Side-chain preferences of a minibinder against CsoR

A lone phenylalanine marks one end of the binding site on CsoR, a bacterial copper-sensing transcriptional repressor. The rest of the site is a helical surface of leucine, isoleucine and valine, bordered by polar and charged residues. The binder has 65 residues and lays two helices against it. All structures and binding outcomes here are computed, and none comes from an experiment.

Target sequence: MTHEDKQLINLLKTSKGQIDGILKMIENDRYCVDISKQILAVQSMLKKANLRILEGHINSCVKEAFSEGKGDEKVSEVIDILGKYIK

Starting binder: SLAGALGHRRGLRRLLAPTRRLIRRARRDPDGDPNDVRDLKQFRAALERMLREVRREIRRRRAAA

Structure prediction before any mutation:
């Protein structure tokens, strides 16, 4: 378990709690613009978590570089995901 | 292996161009998420750090030959 794994888990736990908060806002008939802003905040946090996943994957591949040598295929997978990050 | 390390250097260099393009796109989008530029720059910095580590390993293996 790395420090990076702990940061990712915390981002996802925070995102889960924010989604619970959004559900309560809907139950309480809060203004739709306020709800939308909270959804955007969750979206931003999930995008950061996704970058942390990609970073961890690449870092693991680099640490294994001296054993296996398959870096190019894994990079192509990451490039594909990055292309979907900001459309 | 040296071949493995060279493959990772190539792969990391291949990731830098798309990451730079995403940062430019995020800067140009006035309606976009302002955290995108910060987060993508941190991702780019991580790639650059890994590239430095791979370059050091390549030099070590060539010096040992």
């Amino acid at each position: 378990m790395t420090h990076e794994d702990k940061q990712l888990i915390n981002l996802l736990k925070t995102s889960k709690g924010q989604i619970d908060g959004i559900l309560k806002m809907i139950e309480n008939d809060r203004y739709c613009v306020d709800i939308s802003k909270q959804i955007l905040a969750v979206q931003s946090m999930l995008k950061k978590a996704n970058l942390r996943i990609l970073e961890g994957h690449i870092n693991s591949c680099v640490k294994e570089a001296f054993s296996e040598g398959k870096g190019d295929e894994k990079v192509s997978e990451v490039i594909d995901i990055l292309g979907k990050y900001i459309k | 292996s040296l071949a493995g390390a060279l493959g990772h250097r190539r792969g990391l260099r291949r990731l830098l161009a798309p990451t730079r393009r995403l940062i430019r796109r995020a800067r140009r989008d006035p309606d976009g998420d302002p955290n995108d530029v910060r987060d993508l720059k941190q991702f780019r910095a991580a790639l650059e750090r890994m590239l430095r580590e791979v370059r050091r390993e390549i030099r070590r293996r060539r010096a040992a030959a």

Each candidate is made from, and compared with, the best design so far, called the working design. Replacements are always in the binder.

1. With Leu12 to Ile, Leu15 to Phe, Phe43 to Gln and Val54 to Ala, the predicted interface is much less stable. No reliable pose emerges. In the starting design, binder Leu15 rests on target Ile58, Val75, Val78 and Ile79, and binder Phe43 on target Leu51, Leu54, Glu55, Ile58 and Leu82. Disturbing these largely nonpolar patches is a likely cause, though no replacement is isolated.

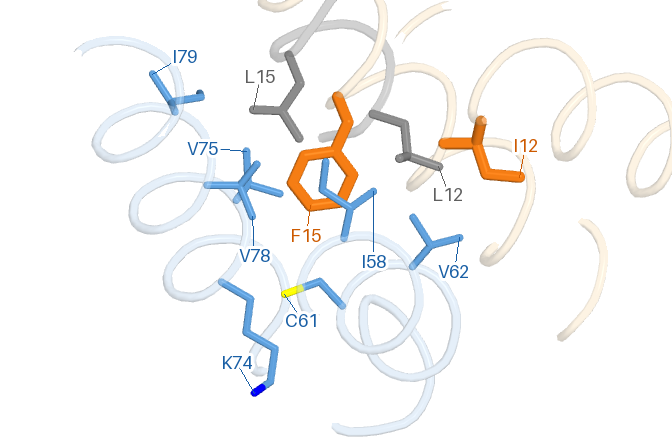
Leu15 to Phe and Leu12 to Ile near target Ile58, Val62, Val75 and Val78, with old side chains gray, new ones orange and target residues blue. Each close-up shows one of several predicted models, with close polar atoms joined by dashes; the text counts only contacts that most of the models share.

2. His8 to Phe, Pro18 to Ala, Ala26 to Gln and Asp33 to Asn read as a gain in predicted affinity. Binder Phe8 gives up histidine's hydrogen bond to the backbone of target Cys61, but keeps its packing and reaches target Val75, which may suit a nonpolar ring. Binder Gln26 settles against target Ile86, while positions 18 and 33 loosen, the latter losing a salt bridge to target Lys47. All four replacements are carried forward.

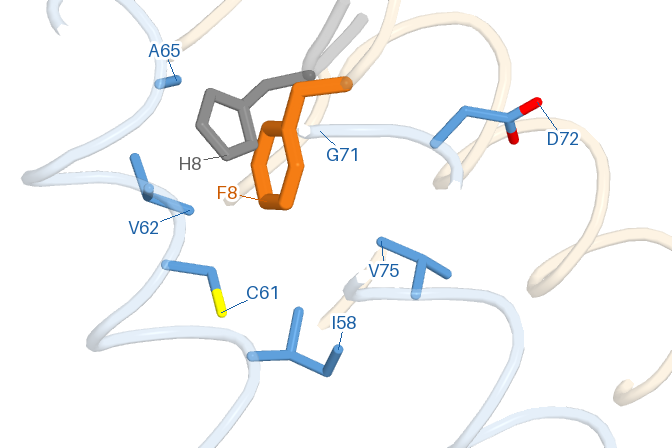
His8 to Phe beside target Cys61, Val62, Ala65, Gly71 and Val75.

3. If Phe43 to Leu, Leu47 to Thr, Arg49 to Glu and Glu53 to Asn are made, the binder is expected to bind far worse. It cannot be placed with confidence. Losing the ring that covers target Leu51, Leu54 and Leu82 may contribute, as may putting an acid near target Glu55.

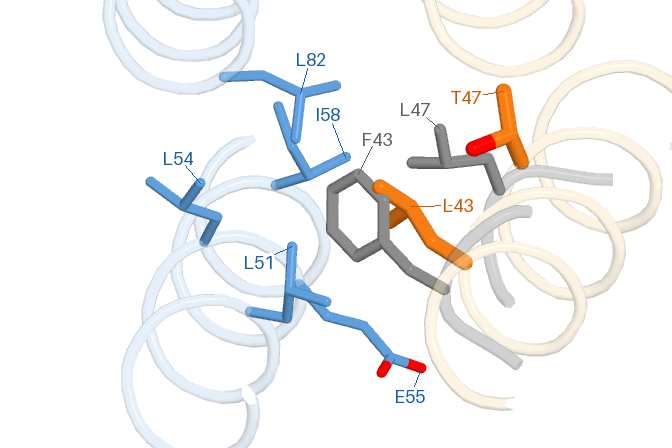
Phe43 to Leu and Leu47 to Thr with target Leu51, Leu54, Glu55, Ile58 and Leu82.

4. The form with Gly4 to Ile, Phe8 to Tyr, Gly11 to Met and Leu15 to Pro is predicted to grip much less tightly. Binder Met11 adds packing around target Val62 and Val75, which position 8 relinquishes, and binder Pro15 loses target Ile58 and Val78. Proline also lacks the backbone hydrogen-bond donor a helix needs, so it may distort the first helix.

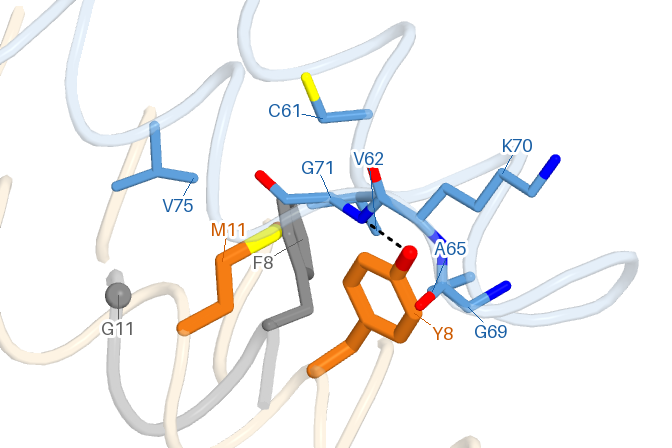
Phe8 to Tyr and Gly11 to Met with target Cys61, Val62, Gly71 and Val75.

5. After Phe8 to Ala, Arg10 to Tyr, Phe43 to Ala and Ala46 to Gly, the modelled interface is far less stable. There is no dependable pose to inspect. Both phenylalanine rings disappear from nonpolar target patches, and glycine tends to weaken helices, so several causes are plausible.

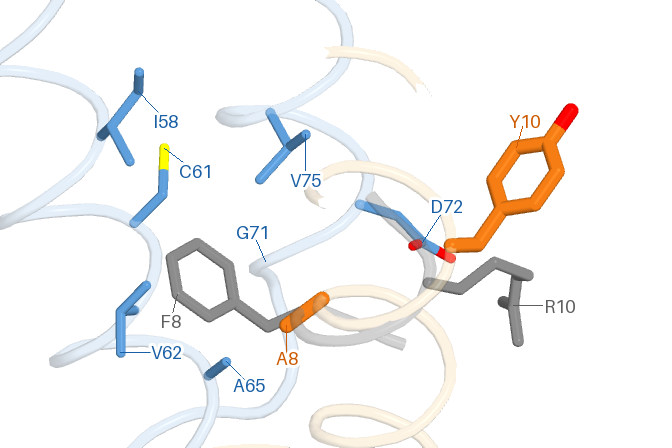
Phe8 to Ala and Arg10 to Tyr with target Cys61, Val62, Asp72 and Val75.

6. Gly4 to Ala probably makes no real difference to computed affinity. Glycine only grazes target Ala65, Glu68 and Gly69. The added methyl group rests on target Gly69, apparently too small a contact to matter, and the working design stays unchanged.

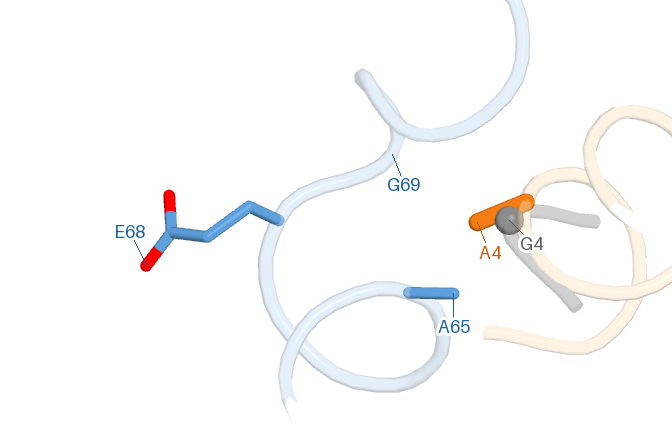
Gly4 to Ala beside target Ala65, Glu68 and Gly69.

7. If Gly4 to Ala is paired with Arg27 to Glu, the binder is predicted to bind about equally well. Binder Ala4 only skims the target here, and position 27 has no lasting contact with either charge, which may explain the tolerance. Neither replacement is adopted.

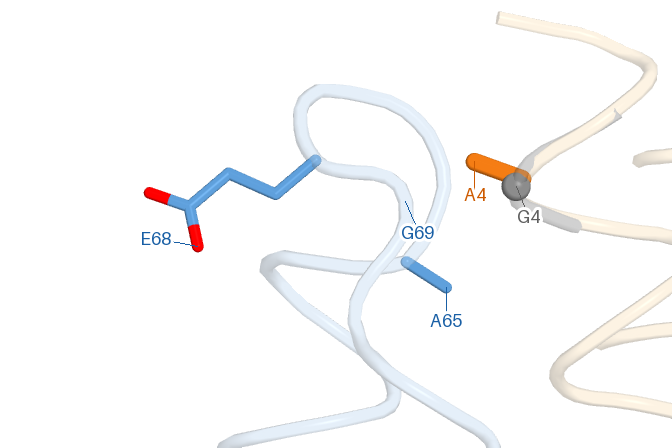
Gly4 to Ala with target Ala65, Glu68 and Gly69.

8. The Phe43 to Leu form is predicted to grip far less tightly. This replacement alone leaves the binder without a reliable pose. Leucine is also hydrophobic, so the patch formed by target Leu51, Leu54, Glu55 and Leu82 appears to need the size or flat shape of the ring.

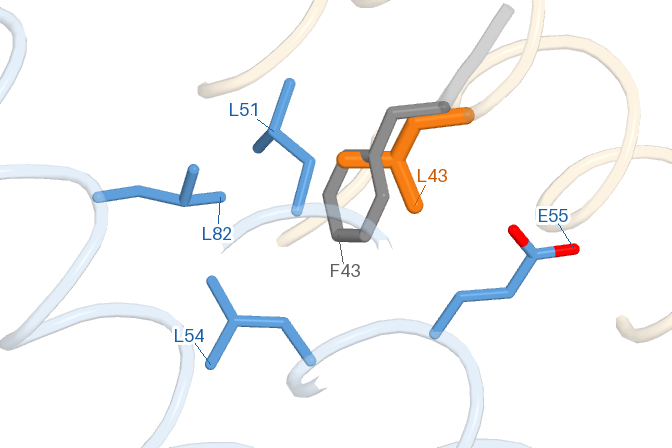
Phe43 to Leu against target Leu51, Leu54, Glu55 and Leu82.

9. With Gly4 to Ala, Leu6 to Glu, Arg21 to Ser and Ala46 to Ser, the modelled interface is plausibly more stable. Binder Ser46 keeps alanine's packing against target Glu55 and adds a hydrogen bond to it, while binder Val54 gains contact with target Val62. Position 4 remains marginal, and positions 6 and 21 stay clear of the target. The new bond may help, but its share is unknown. All four replacements are kept.

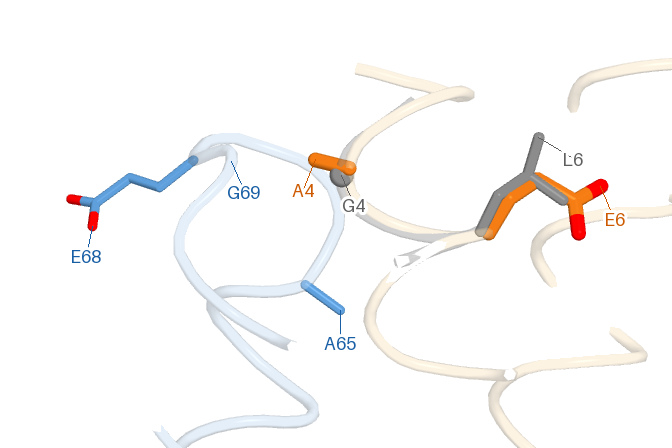
Gly4 to Ala and Leu6 to Glu, shown with target Ala65, Glu68 and Gly69.

10. Arg14 to Ala, Thr19 to Val, Gln42 to His and Met50 to Lys amount to a loss in predicted affinity. Binder position 14 forfeits its salt bridge to target Asp72 and its hydrogen bond to target Ser76. Binder His42 drops a hydrogen bond to target Arg52, and binder Lys50 no longer covers target Ile58. Any of these losses could contribute.

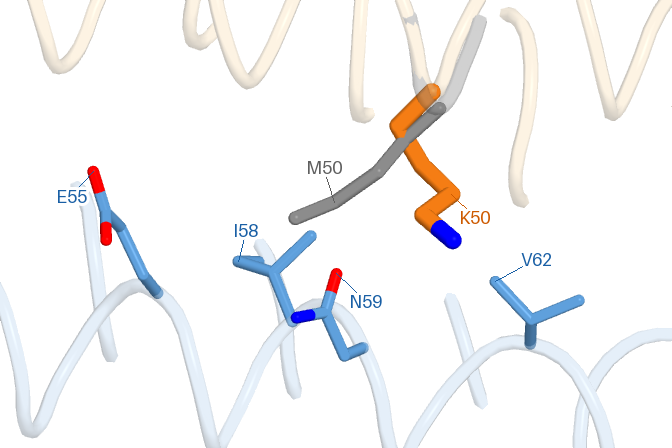
Met50 to Lys near target Glu55, Ile58, Asn59 and Val62.

11. If Asn33 to Glu, Leu40 to Tyr, Leu47 to Ala and Arg61 to Lys are made, binding is expected to be worse. Binder Tyr40 and Lys61 keep their predecessors' partners, and binder Glu33 leans on target Ser44. However, binder Ala47 no longer reaches target Ile58, and binder Leu15 slips off target Val78. Thinner nonpolar packing is a possible reason.

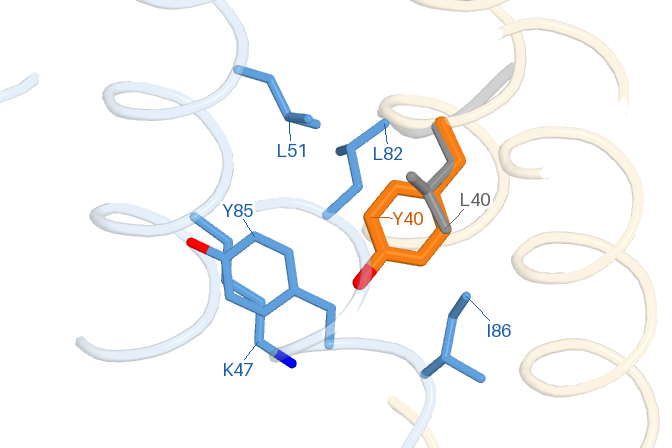
Leu40 to Tyr among target Lys47, Leu51, Tyr85 and Ile86.

12. The Arg61 to Glu form is predicted to grip more tightly. Both side chains lie against target Phe66. Elsewhere, binder Gln26 regains target Ile86, while the binder's own Ile58 leaves target Phe66. These contacts do not clearly explain the gain, though an acid may ease repulsion in this arginine-rich end of the binder. The replacement joins the working design.

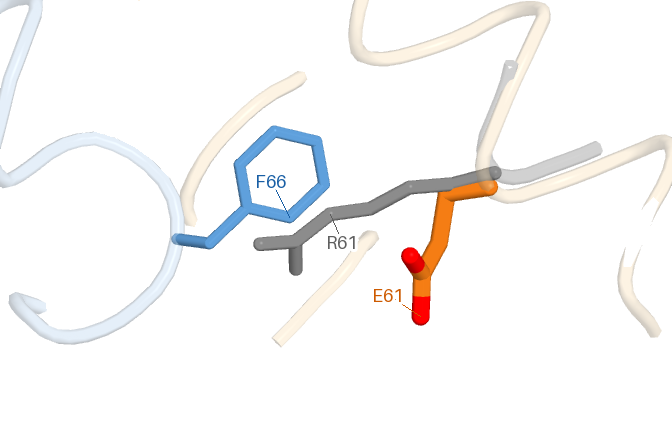
Arg61 to Glu beside target Phe66.

13. After Ala5 to Phe and Gln26 to Asp, the computed interface is much less stable. Binder Phe5 still touches target Ala65 and Phe66 but loses the backbone hydrogen bond to the former, and the shorter binder Asp26 misses target Ile86. The salt bridge from binder Arg14 to target Asp72 also breaks, suggesting that the first helix shifts.

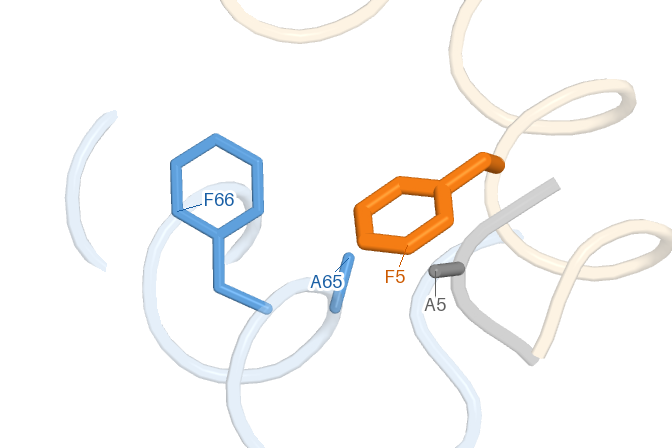
Ala5 to Phe against target Ala65 and Phe66.

14. For Phe8 to Tyr with Val54 to Ala, the prediction is a probable gain in affinity. Binder Tyr8 leaves the patch around target Cys61 and Val75, lies against target Lys63 and Phe66, and hydrogen-bonds to the backbone of target Ile58. Binder Ala54 withdraws from target Val62, and binder Ser1 and Ala5 lose their backbone bonds to the target. Tyrosine does not sit this way in candidate 4, so the smaller residue at 54 may make room for it. Both replacements are carried forward.

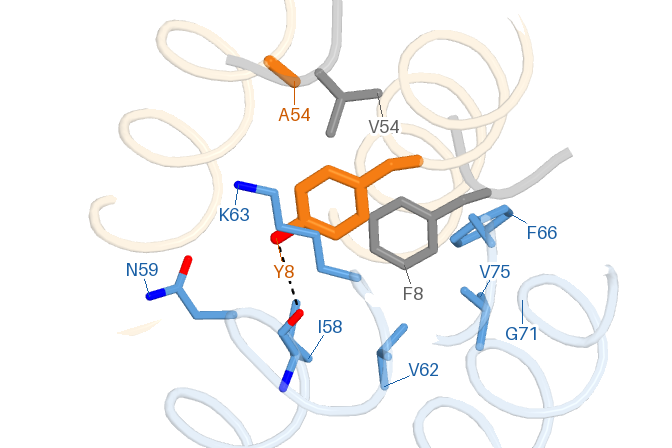
Phe8 to Tyr and Val54 to Ala with target Ile58, Val62, Lys63 and Phe66.

15. If Tyr8 to Arg and Asn33 to Asp are made, the binder is expected to bind far worse. Binder Arg8 keeps target Phe66 but loses target Lys63 and the backbone hydrogen bond. Position 33 stays peripheral, although nearby binder Asp36 loses its bond to target Ser44. New polar contacts with target Asp72 and Glu55 apparently do not compensate.

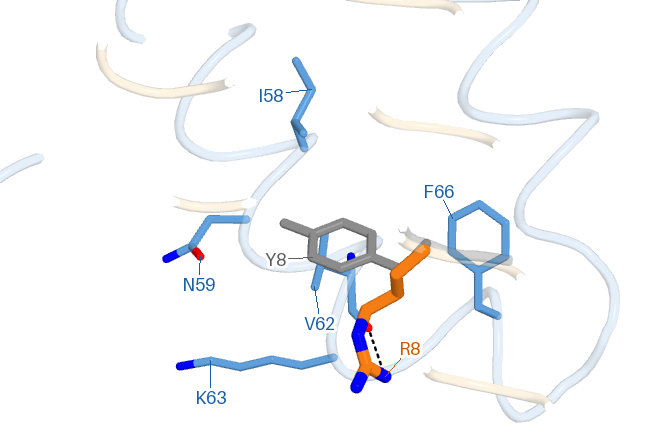
Tyr8 to Arg near target Ile58, Lys63 and Phe66.

16. The Leu15 to Tyr form has a weaker predicted grip. Tyrosine keeps leucine's partners and adds target Val62 and Ile79, yet binder Arg14 loses its bonds to target Asp72 and Ser76, and binder Ala18 leaves target Ile79. The bulkier side chain seems to gain its contacts at its neighbours' expense.

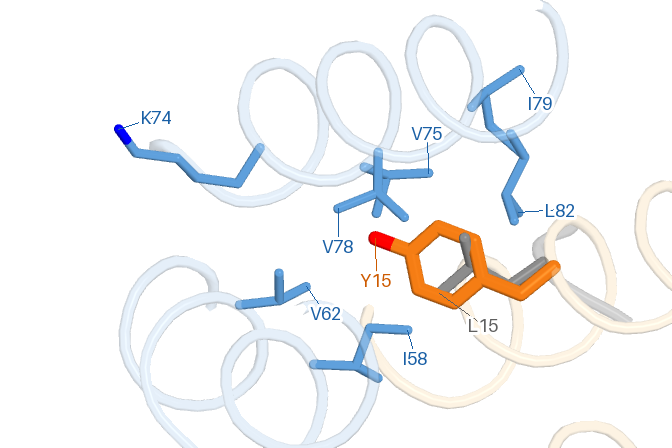
Leu15 to Tyr among target Ile58, Val62, Val75, Val78 and Ile79.

17. With Ala4 to Leu, Tyr8 to Leu, Leu15 to Phe and Asn33 to Trp, the predicted interface is much less stable. Binder positions 4 and 8 both release target Phe66, and leucine cannot supply tyrosine's hydrogen bond. Binder Phe15 trades target Val75 for Ile79. Binder Trp33 adds packing and a hydrogen bond at target Ser44, seemingly too little to offset the losses.

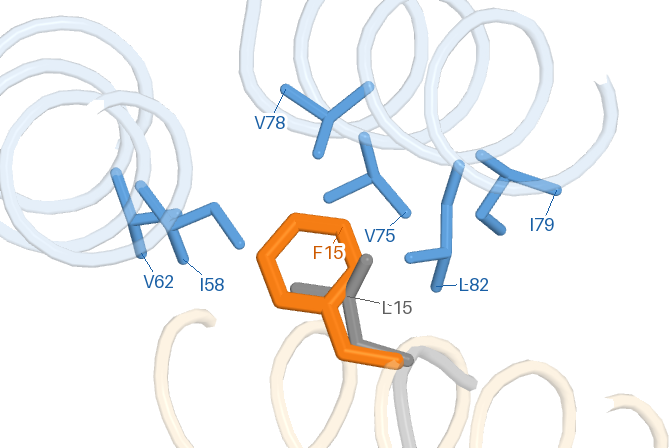
Leu15 to Phe with target Ile58, Val75, Val78 and Ile79.

18. Arg14 to Leu with Leu15 to Ile probably leaves computed affinity much the same. Binder Ile15 covers target Ile58, Val75 and Val78, as leucine does. Binder Leu14 retains only target Val75, so arginine's bonds to target Asp72 and Ser76 appear dispensable here, and their loss may not fully explain the earlier declines. The working design is retained.

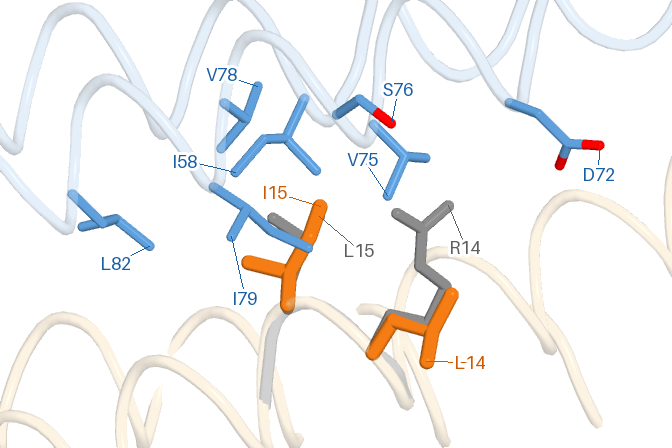
Leu15 to Ile and Arg14 to Leu with target Ile58, Asp72, Val75, Ser76 and Val78.

The best design overall is candidate 14, which accumulates the replacements of candidates 2, 9, 12 and 14. Its interface is modelled with confidence, and it is predicted to bind far better than the starting binder.

Final binder: SLAAAEGYRRGLRRLLAATRSLIRRQRRDPDGNPNDVRDLKQFRASLERMLREARREIRRERAAA

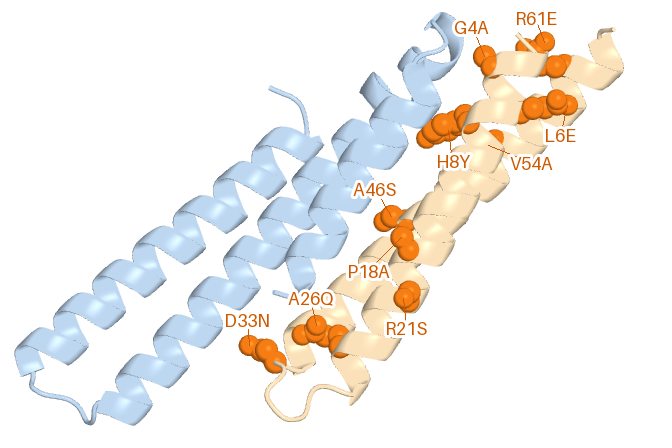
The whole final complex, with the target pale blue, the binder pale orange and side chains that differ from the start as orange spheres.

The predictions favor a binder that covers the nonpolar surface of CsoR with closely fitted side chains. The clearest requirement is phenylalanine at binder position 43, over target Leu51, Leu54 and Leu82, where even leucine falls well short. Position 15 favors a medium aliphatic residue, leucine or apparently isoleucine, against target Ile58, Val75 and Val78. Position 8 favors an aromatic ring, best seen as tyrosine paired with alanine at 54, where it reaches target Phe66 and the backbone of target Ile58. Binder Leu22, Leu40, Leu47 and Met50 complete the packing, though none is varied alone.

At the border, the favored design pairs binder Asp36 with target Ser44 and Lys47, and binder Arg14 with target Asp72 and Ser76, although the arginine seems replaceable. Binder Ser46 sits against target Glu55, with a hydrogen bond in only some models, and glutamate is preferred to arginine at position 61. The predictions argue against shrinking position 43 or placing tyrosine at 15. Less directly, they also disfavor proline or phenylalanine at 15, removing the ring at 8, and adding bulk that makes new contacts while dislodging existing ones.